# Mutating an antibody Fv against a YhcH/YjgK/YiaL family protein

Target, a YhcH/YjgK/YiaL family protein from Muribaculaceae (possibly a single domain; residues unprefixed): MIIGKLSDTQSVERLHPLFRDAFEWLRANAATAHVAGISPVVLKEGKLWANVETPQMKAREEQVLEVHRKYIDIHVPVDKVEVMGYLPTSSLKQVREAYDANRDIAFYTDAPMAYVTIQPGEFAIVTPEDAHAPIIGEGEVKKICVKVECGY

Starting Fv (heavy chain H: and light chain L:, each numbered sequentially): VH: EVQLVESGGGLVQPGGSLRLSCAASGFELLLYAMHWVRQAPGKGLEWVASIFQLPGSKSYADSVKGRFTISADTSKNTAYLQMNSLRAEDTAVYYCARDHAFSRYTWFEVRFDYWGQGTLVTVSS VL: DIQMTQSPSSLSASVGDRVTITCRASQSVSGIGVAWYQQKPGKAPKLLIYSTSKLASGVPSRFSGSRSGTDFTLTISSLQPEDFATYYCQQYYFGSGVTFGQGTKVELK

Computed backbone of the complex, before any changes:
């Protein structure tokens, strides 16, 4: 898991060929993306897209860990703080929902080992090795999640 | 206005082939999962196939695996069902259906918020 | 795979009656949402309920959905003339395909 600021991504952009495109789009668009009401925003078909949503947040005890196999996530809260739980995927033991290849997701009831706070203007990158419990907090949050194809 | 229009149904002999089309308007096909559901005369609904454009996967009912292929052409905003090695039990009205808008937080569900009018496929000697 | 067993297969009712249709999942799974559809003869199905209990857009409040364990219920609190139709439950089994119940025909008594 990597946490940082959208304004300071030079080192992170070297970690994946598509991260420069992702962070350029986020810097240009994250503050205003919800006004257009378009989701997802496809940047490269099958490789790079942004989910632009306003989910109802969940209490810490309600939220479960999720894991992906095909895509990396870049999580960006826009209008308020998001709390995210973390556990290494290799530590998962308690399956809630088996992996769904159609949606690239599985769910687990294991307890996170840590919780992080992500502010507007910040990001969290999670890979298939990072189980995460997103959208912990109260009320609705304007949020962007960029999906980046694995395999480089 | 969201619309789905199926075409390509008809009479075909056993072992034959048909290609069904589902022309979509009022939304971008790439942004939604698309499904085929069939209904034999006087029978209930049976799911046939799905295409999930993001992350780009396909799934099929066991009854049609290896014989049917779902696809989409996003430049034509059209989904397809290629049906090969047709059998009498494939006789049905075939509907295309749109899944709801993508949401990371309701991904456990498939719900068909828009349906086409259906196209009849008859497999008979 | 999850089988959805719907009951009854048909029922007769009068306008104003309370109608209850049940769908039983073959196994207990956490997080399954059930959708309910209405279908009239010669027409495509129409979404009524999603996520077990949420009304689809434009659906009257006389329709409701609930869950108890592996049993999912569609209720029509006061049957109207336009409610005579066939009703289907539907679920998506995570990592598998879509499953419908066999249908329940609601007929005028």
């Amino acid at each position: 898991m990597i946490i940082g600021k959208l304004s300071d991504t030079q080192s992170v952009e070297r970690l994946h060929p598509l991260f420069r495109d992702a962070f350029e789009w986020l810097r240009a668009n994250a503050a205003t993306a919800h006004v257009a009401g378009i989701s997802p925003v496809v940047l490269k078909e099958g490789k790079l897209w942004a989910n632009v949503e306003t989910p109802q947040m969940k209490a810490r005890e309600e939220q479960v860990l999720e894991v992906h196999r095909k895509y990396i996530d870049i999580h960006v809260p826009v209008d308020k703080v998001e709390v995210m739980g973390y556990l290494p995927t290799s530590s998962l033991k308690q399956v809630r929902e088996a992996y769904d290849a159609n949606r690239d997701i599985a769910f687990y009831t294991d307890a996170p080992m840590a919780y992080v706070t992500i502010q507007p203007g910040e990001f969290a990158i999670v890979t298939p090795e990072d189980a995460h419990a997103p959208i912990i907090g109260e009320g609705e949050v304007k949020k962007i999640c960029v999906k980046v194809e694995c395999g480089y | 206005e969201v619309q789905l229009v199926e075409s390509g149904g008809g009479l075909v002999q056993p072992g034959g082939s048909l290609r069904l089309s589902c022309a979509a308007s009022g939304f971008e096909l790439l942004l939604y999962a698309m499904h085929w559901v069939r209904q034999a005369p006087g029978k209930g609904l049976e799911w046939v196939a799905s295409i999930f454009q993001l992350p780009g996967s396909k799934s099929y009912a066991d009854s049609v695996k290896g014989r049917f292929t779902i696809s989409a052409d996003t430049s034509k905003n059209t989904a397809y069902l290629q049906m090969n090695s047709l059998r009498a039990e494939d006789t049905a009205v075939y509907y295309c259906a749109r899944d709801h808008a993508f949401s990371r937080y309701t991904w456990f569900e498939v719900r068909f918020d828009y349906w086409g009018q259906g196209t009849l496929v008859t497999v008979s000697s | 795979d999850i089988q959805m067993t719907q009951s009854p297969s048909s029922l007769s009712a009068s306008v104003g009656d309370r109608v209850t249709i049940t769908c039983r999942a073959s196994q207990s799974v956490s997080g399954i949402g059930v959708a309910w559809y209405q279908q009239k003869p010669g027409k495509a199905p129409k979404l009524l309920i999603y996520s077990t209990s949420k009304l689809a857009s434009g659906v009257p409040s006389r329709f409701s959905g609930s869950r108890s364990g592996t049993d999912f219920t569609l209720t029509i609190s006061s049957l109207q003339p336009e409610d005579f139709a066939t009703y289907y439950c539907q679920q998506y089994y995570f990592g598998s395909g879509v499953t419908f119940g066999q249908g329940t025909k609601v007929e005028l008594k």

All structures and effects on binding are computed predictions rather than measurements.

## Step 1: H:Phe52→Asn

H:Phe52, in CDR-H2, rests against target Asn102 and Arg103. With Asn introduced, predicted affinity falls, and the starting Fv remains the working design. The variant cannot be placed reliably, so its contacts are unknown. A small amide may be a poor substitute for the ring's broad surface.

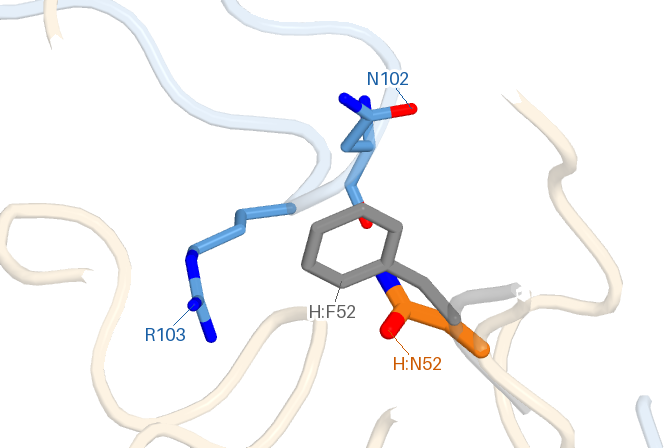
H:Phe52→Asn overlaid on the earlier pose by Asn102 and Arg103, with the old side chain gray, the new one orange and target residues blue. In every panel, a dashed line is a polar contact in that particular model; the text counts only contacts that most of the models share.

## Step 2: H:Pro55→Glu

H:Pro55, in CDR-H2, touches Tyr71, Asn102, Arg103 and Asp104, and its backbone hydrogen-bonds to Tyr71. In terms of predicted binding, Glu is a step backward from the working design. No dependable pose emerges. Proline's compact, rigid shape may matter here, and a carboxylate could also be repelled by Asp104.

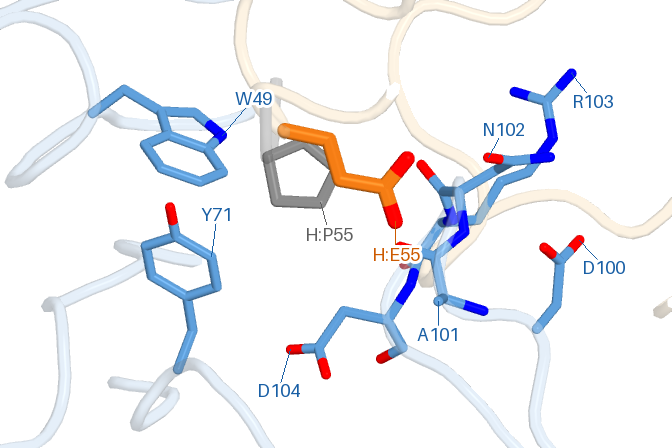
H:Pro55→Glu overlaid on the earlier pose near Tyr71 and Asn102 to Asp104.

## Step 3: H:Phe102→Tyr

H:Phe102, in CDR-H3, lies against Pro40. The computed outcome for Tyr is a large gain, and this becomes the working design. The ring still meets Pro40, while the salt bridge from H:Asp99 to Arg103 disappears. A hydroxyl may suit partly exposed surroundings, but the contacts do not explain the gain.

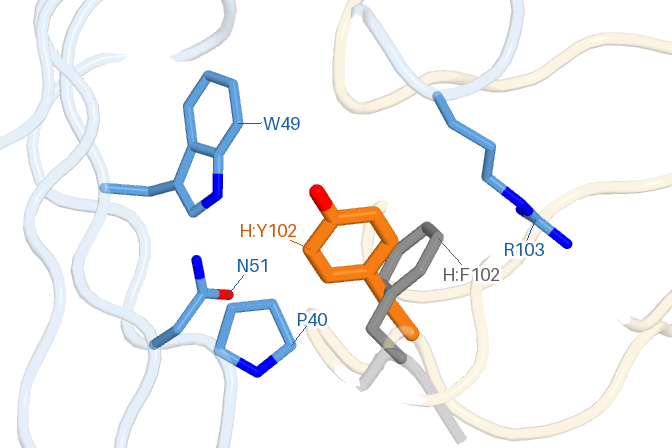
H:Phe102→Tyr with Pro40, Trp49, Asn51 and Arg103.

## Step 4: H:Ser103→Arg

H:Ser103, in CDR-H3, hydrogen-bonds to Glu53. The predicted verdict on Arg is strongly detrimental, so Ser stays. Arg touches Glu53 without forming a hydrogen bond or salt bridge, although H:Asp99 pairs with Arg103 again. The position seems to need a short hydrogen-bond donor more than an opposite charge.

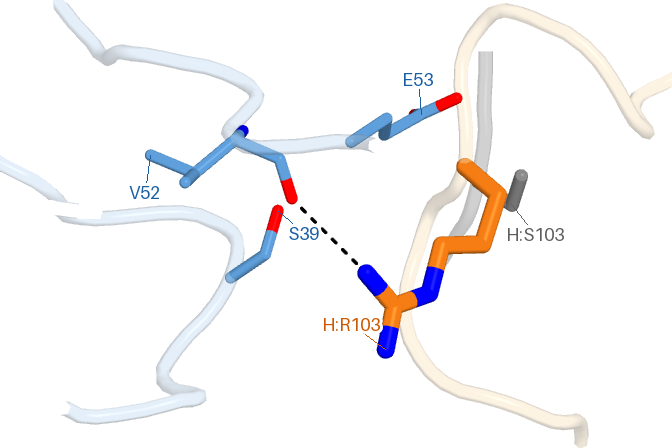
H:Ser103→Arg beside Ser39, Val52 and Glu53.

## Step 5: L:Phe94→Tyr

L:Phe94, in CDR-L3, nestles among Glu97, Asp100, Ile105 and Phe107. With Tyr introduced, modelled affinity falls sharply, and the mutation is dropped. Tyr keeps only Asp100, and H:Pro55 loses its Tyr71 hydrogen bond and its contacts with Arg103 and Asp104. The H:Asp99 salt bridge returns without rescuing the variant. The hydroxyl probably fits poorly in a site matched to phenylalanine.

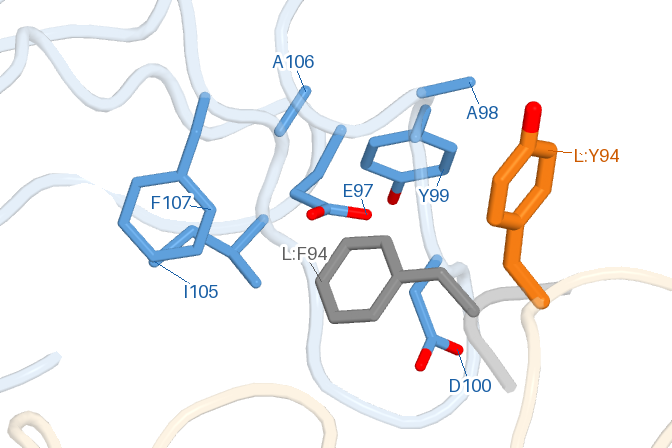
L:Phe94→Tyr among Glu97, Asp100, Ile105 and Phe107.

## Step 6: H:Ser57→Thr + H:Tyr105→Asp

H:Ser57, in CDR-H2, hydrogen-bonds to Asn102, and H:Tyr105, in CDR-H3, covers Glu53, Pro55 and Ile135. For predicted binding, the pair is a long step backward and is discarded. The pose is too uncertain to read. Asp could give up nonpolar contact and repel Glu53, but its effect cannot be separated from that of Thr.

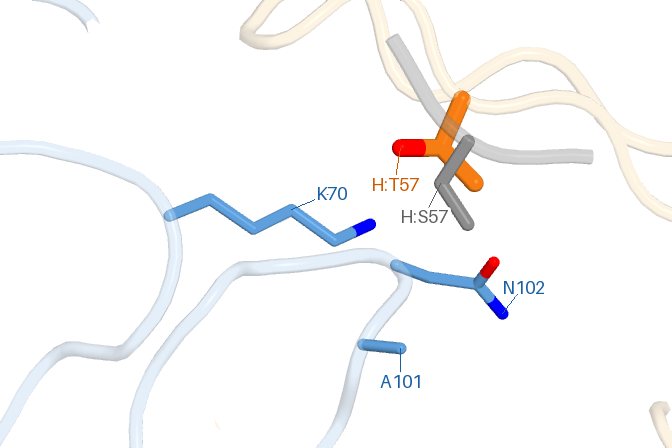
H:Ser57→Thr near Lys70, Ala101 and Asn102.

## Step 7: H:Arg104→Gln

H:Arg104, in CDR-H3, forms salt bridges with Glu66 and Asp73, hydrogen-bonds to His68 and, through its backbone, Glu53, and touches Cys145. It also lies near the positively charged Lys147. The computed outcome for Gln is a gain, and it joins the working design.

Gln keeps the Cys145 contact and the backbone bond, and adds a hydrogen bond to Asn51. Nearby, H:Phe108 now reaches Phe107. Removing repulsion from Lys147, and the cost of stripping water from a charge, may outweigh the lost salt bridges.

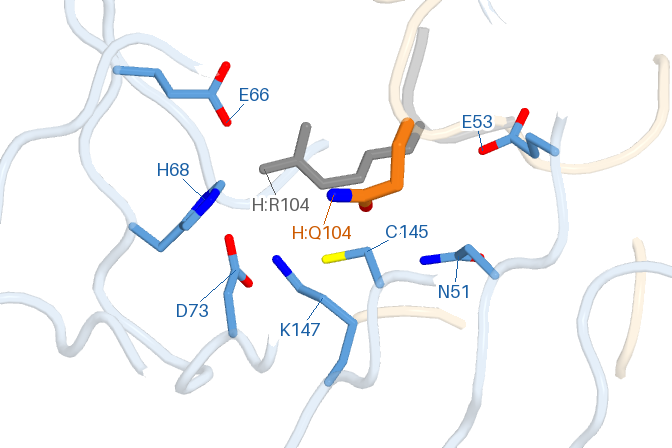
H:Arg104→Gln with Asn51, Glu53, Glu66, Asp73, Cys145 and Lys147.

## Step 8: H:Phe52→Gly

H:Phe52 still leans on Asn102 and Arg103. The modelled verdict on Gly is strongly detrimental, and Phe is retained. As with Asn, there is no trustworthy pose, which again suggests that the ring's bulk supports this part of the interface.

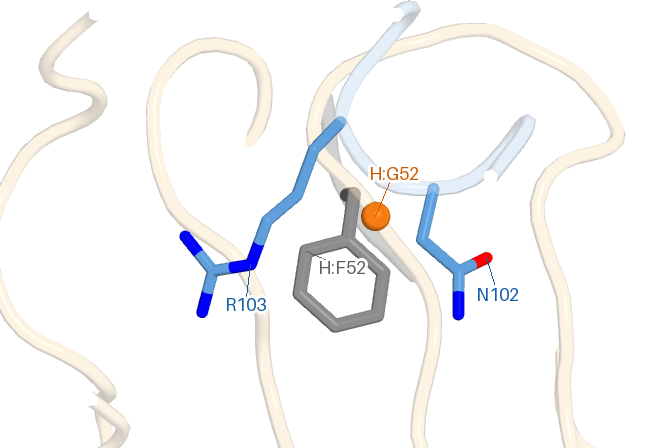
H:Phe52→Gly next to Asn102 and Arg103.

## Step 9: H:Asp99→Glu + H:Trp107→Pro

Both positions are in CDR-H3. H:Asp99 now has no lasting target contact, while H:Trp107 touches Arg103, Ile105 and Phe107 and makes a backbone hydrogen bond to Arg103. With the pair introduced, predicted affinity rises, and both enter the working design.

Glu forms a salt bridge with Arg103. Pro gives up Ile105 but keeps the other interactions, and H:Tyr102 moves from Pro40 to Arg103. The longer acid may reach its partner more easily, and proline may stiffen the loop, but neither can be credited alone.

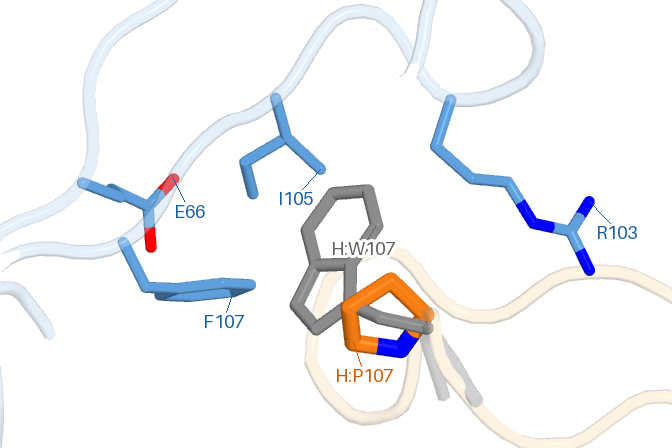
H:Trp107→Pro by Arg103, Ile105 and Phe107.

## Step 10: L:Tyr92→Ser

L:Tyr92, in CDR-L3, hydrogen-bonds to Asp100 and Asn102. In predicted binding, Ser falls far behind the working design and is set aside. It makes no persistent target contact, while H:Ser57 loosens against Asn102 and H:Phe108 leaves Glu97. Serine has a hydroxyl too, but is probably too short to deliver it.

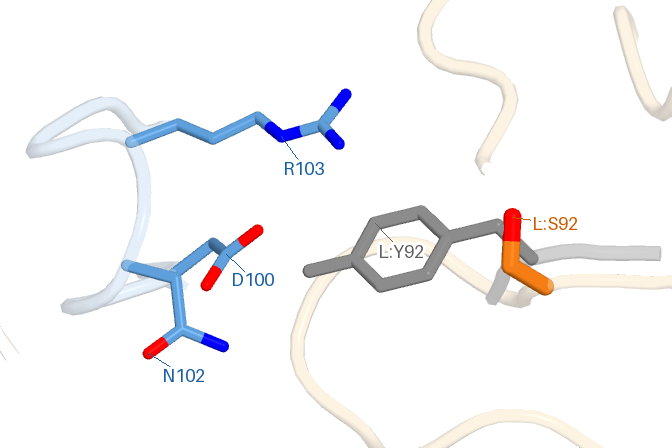
L:Tyr92→Ser with Asp100, Asn102 and Arg103.

## Step 11: H:Pro55→Leu + H:Phe108→Val

H:Pro55 sits against Tyr71 and Asn102 to Asp104, and H:Phe108, in CDR-H3, against Glu97 and Phe107. The computed outcome is a loss, so the working design stands. Leu touches Trp49, Tyr71 and Arg103 and gains a backbone bond to Lys70, while Val meets only Arg103. H:Phe52 loses Asn102, as does the hydrogen bond from H:Ser57. A displaced CDR-H2 or the missing aromatic ring could be responsible.

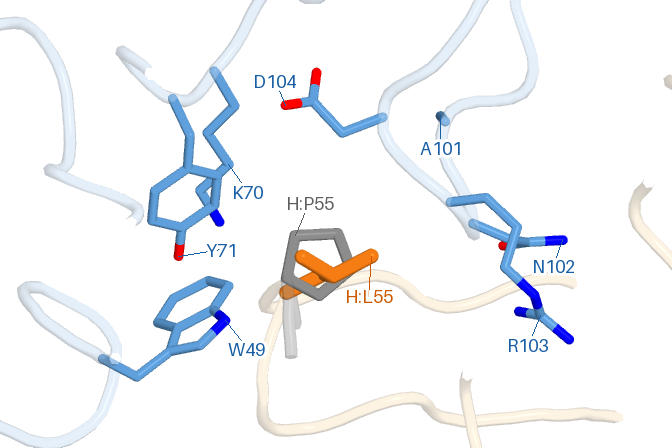
H:Pro55→Leu near Trp49, Lys70, Tyr71 and Arg103.

## Step 12: H:Leu31→Tyr + H:Pro55→Ala

H:Leu31, in CDR-H1, touches Pro40, and H:Pro55 lies between Tyr71 and the Asn102 to Asp104 loop. The predicted verdict is strongly detrimental, and neither mutation is kept. Tyr reaches both Pro40 and Val42, but Ala only grazes Trp49 and Tyr71. H:Phe52 loses both partners, and H:Ser57 its hydrogen bond. CDR-H2 appears to slip from the target loop, though either mutation could contribute.

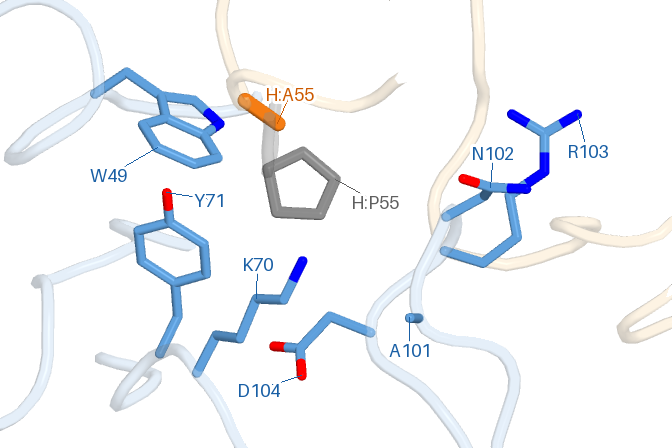
H:Pro55→Ala near Trp49, Tyr71 and Asn102 to Asp104.

## Step 13: H:Leu31→Gln + H:Glu99→Ser

H:Leu31 contacts Pro40, and H:Glu99 pairs with Arg103. With both mutations introduced, expected affinity drops steeply, and the working design is unchanged. Gln still touches Pro40, but Ser has no stable partner. H:Phe52 leaves Arg103, and H:Ser59 loses a hydrogen bond to Asn102. The missing salt bridge is a plausible cause, but is not tested alone.

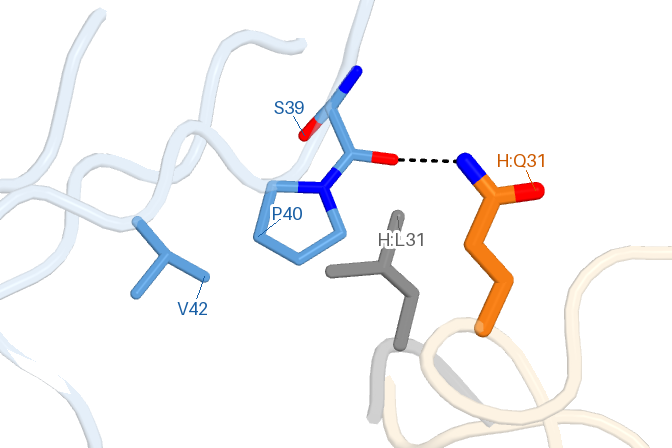
H:Leu31→Gln by Ser39, Pro40 and Val42.

## Step 14: H:Leu54→Phe + H:Pro55→Thr

H:Leu54, in CDR-H2, lies on Pro40 and Trp49, next to H:Pro55 on Tyr71 and Asn102 to Asp104. For modelled binding, the pair is a step backward and is not adopted. Phe adds Val42 and a backbone hydrogen bond with Gly46, but Thr touches only Trp49. H:Phe52 loses Asn102 and Arg103. Extra contact on the Trp49 side apparently fails to repay a weaker hold on that loop.

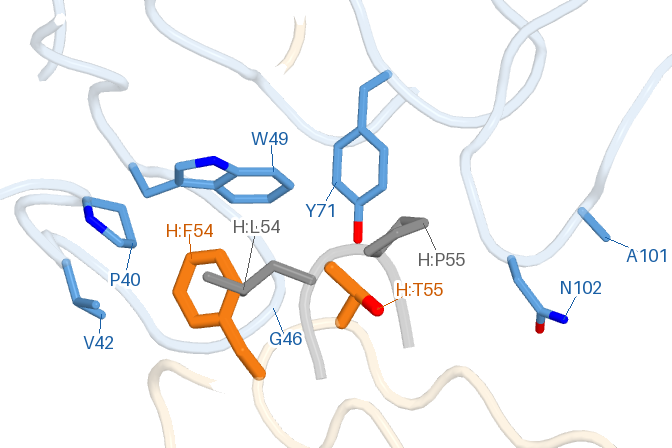
H:Leu54→Phe + H:Pro55→Thr with Pro40, Val42, Gly46, Trp49 and Tyr71.

## Step 15: H:Phe52→Gly

This mutation recurs, now with H:Glu99 and H:Pro107 present, at the ring that meets Asn102 and Arg103. The computed outcome is a loss, and Phe stays. Gly makes no sustained contact. H:Leu54 shifts from Pro40 to Tyr71, Arg103 and Asp104, while H:Pro55 loses Tyr71 and Asn102. The ring may therefore also help keep CDR-H2 in register.

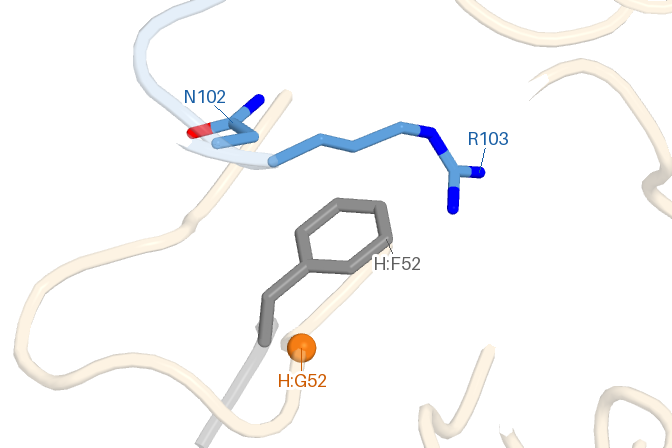
H:Phe52→Gly with Asn102 and Arg103.

## Step 16: H:Ser103→Tyr + L:Phe94→Leu

H:Ser103 hydrogen-bonds to Glu53, and L:Phe94 contacts Glu97, Asp100, Ile105 and Phe107. The predicted verdict is strongly detrimental, and both are dropped. The Fv shifts on the target: Tyr finds no regular partner, Leu touches only Ala98, and H:Gln104 loses its bond to Asn51. Blame cannot be assigned, but the result fits steps 4 and 5 in suggesting that both sites are selective about shape.

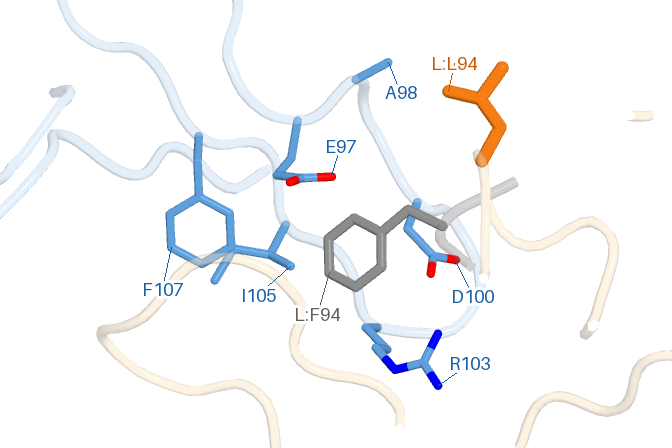
L:Phe94→Leu near Ala98, Asp100, Ile105 and Phe107.

## What the predictions favor

The best design is that of step 9, carrying H:Asp99→Glu + H:Phe102→Tyr + H:Arg104→Gln + H:Trp107→Pro. It is predicted to bind far better than the start, with a confidently modelled interface.

Final Fv: VH: EVQLVESGGGLVQPGGSLRLSCAASGFELLLYAMHWVRQAPGKGLEWVASIFQLPGSKSYADSVKGRFTISADTSKNTAYLQMNSLRAEDTAVYYCAREHAYSQYTPFEVRFDYWGQGTLVTVSS VL: DIQMTQSPSSLSASVGDRVTITCRASQSVSGIGVAWYQQKPGKAPKLLIYSTSKLASGVPSRFSGSRSGTDFTLTISSLQPEDFATYYCQQYYFGSGVTFGQGTKVELK

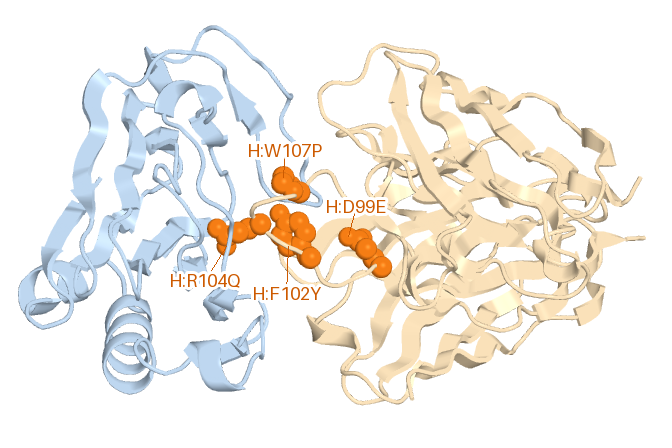
The whole final complex, with the target pale blue, the binder pale orange and the mutated side chains as orange spheres.

The predictions favor a binder that surrounds the target's loop from Asp100 to Ile105. Asn102 and Arg103 take the broad ring of H:Phe52 and the compact H:Pro55. Arg103 also meets H:Tyr102, the largest single predicted gain, along with the acidic H:Glu99 and rigid H:Pro107, which are supported only as a pair. Hydroxyls from H:Ser57, H:Ser59 and the long L:Tyr92 bond to Asn102.

On the target's strands, the predictions favor a small donor at H:Ser103 for Glu53 and a neutral amide at H:Gln104 for Asn51. Aromatic rings flank this region, with H:Tyr105 over Pro55 and Ile135, and L:Phe94 and H:Phe108 against Phe107. H:Leu30, H:Leu31 and H:Leu54 cover the patch formed by Pro40, Val42 and Trp49.

The predictions argue against shrinking H:Phe52 or L:Tyr92, enlarging H:Ser103, adding a hydroxyl to L:Phe94 or restoring Arg at H:104. Every variant lacking H:Pro55 also fares worse, though most carry a second mutation. Above all, they disfavor gaining peripheral contacts at the expense of the hold on Asn102 and Arg103.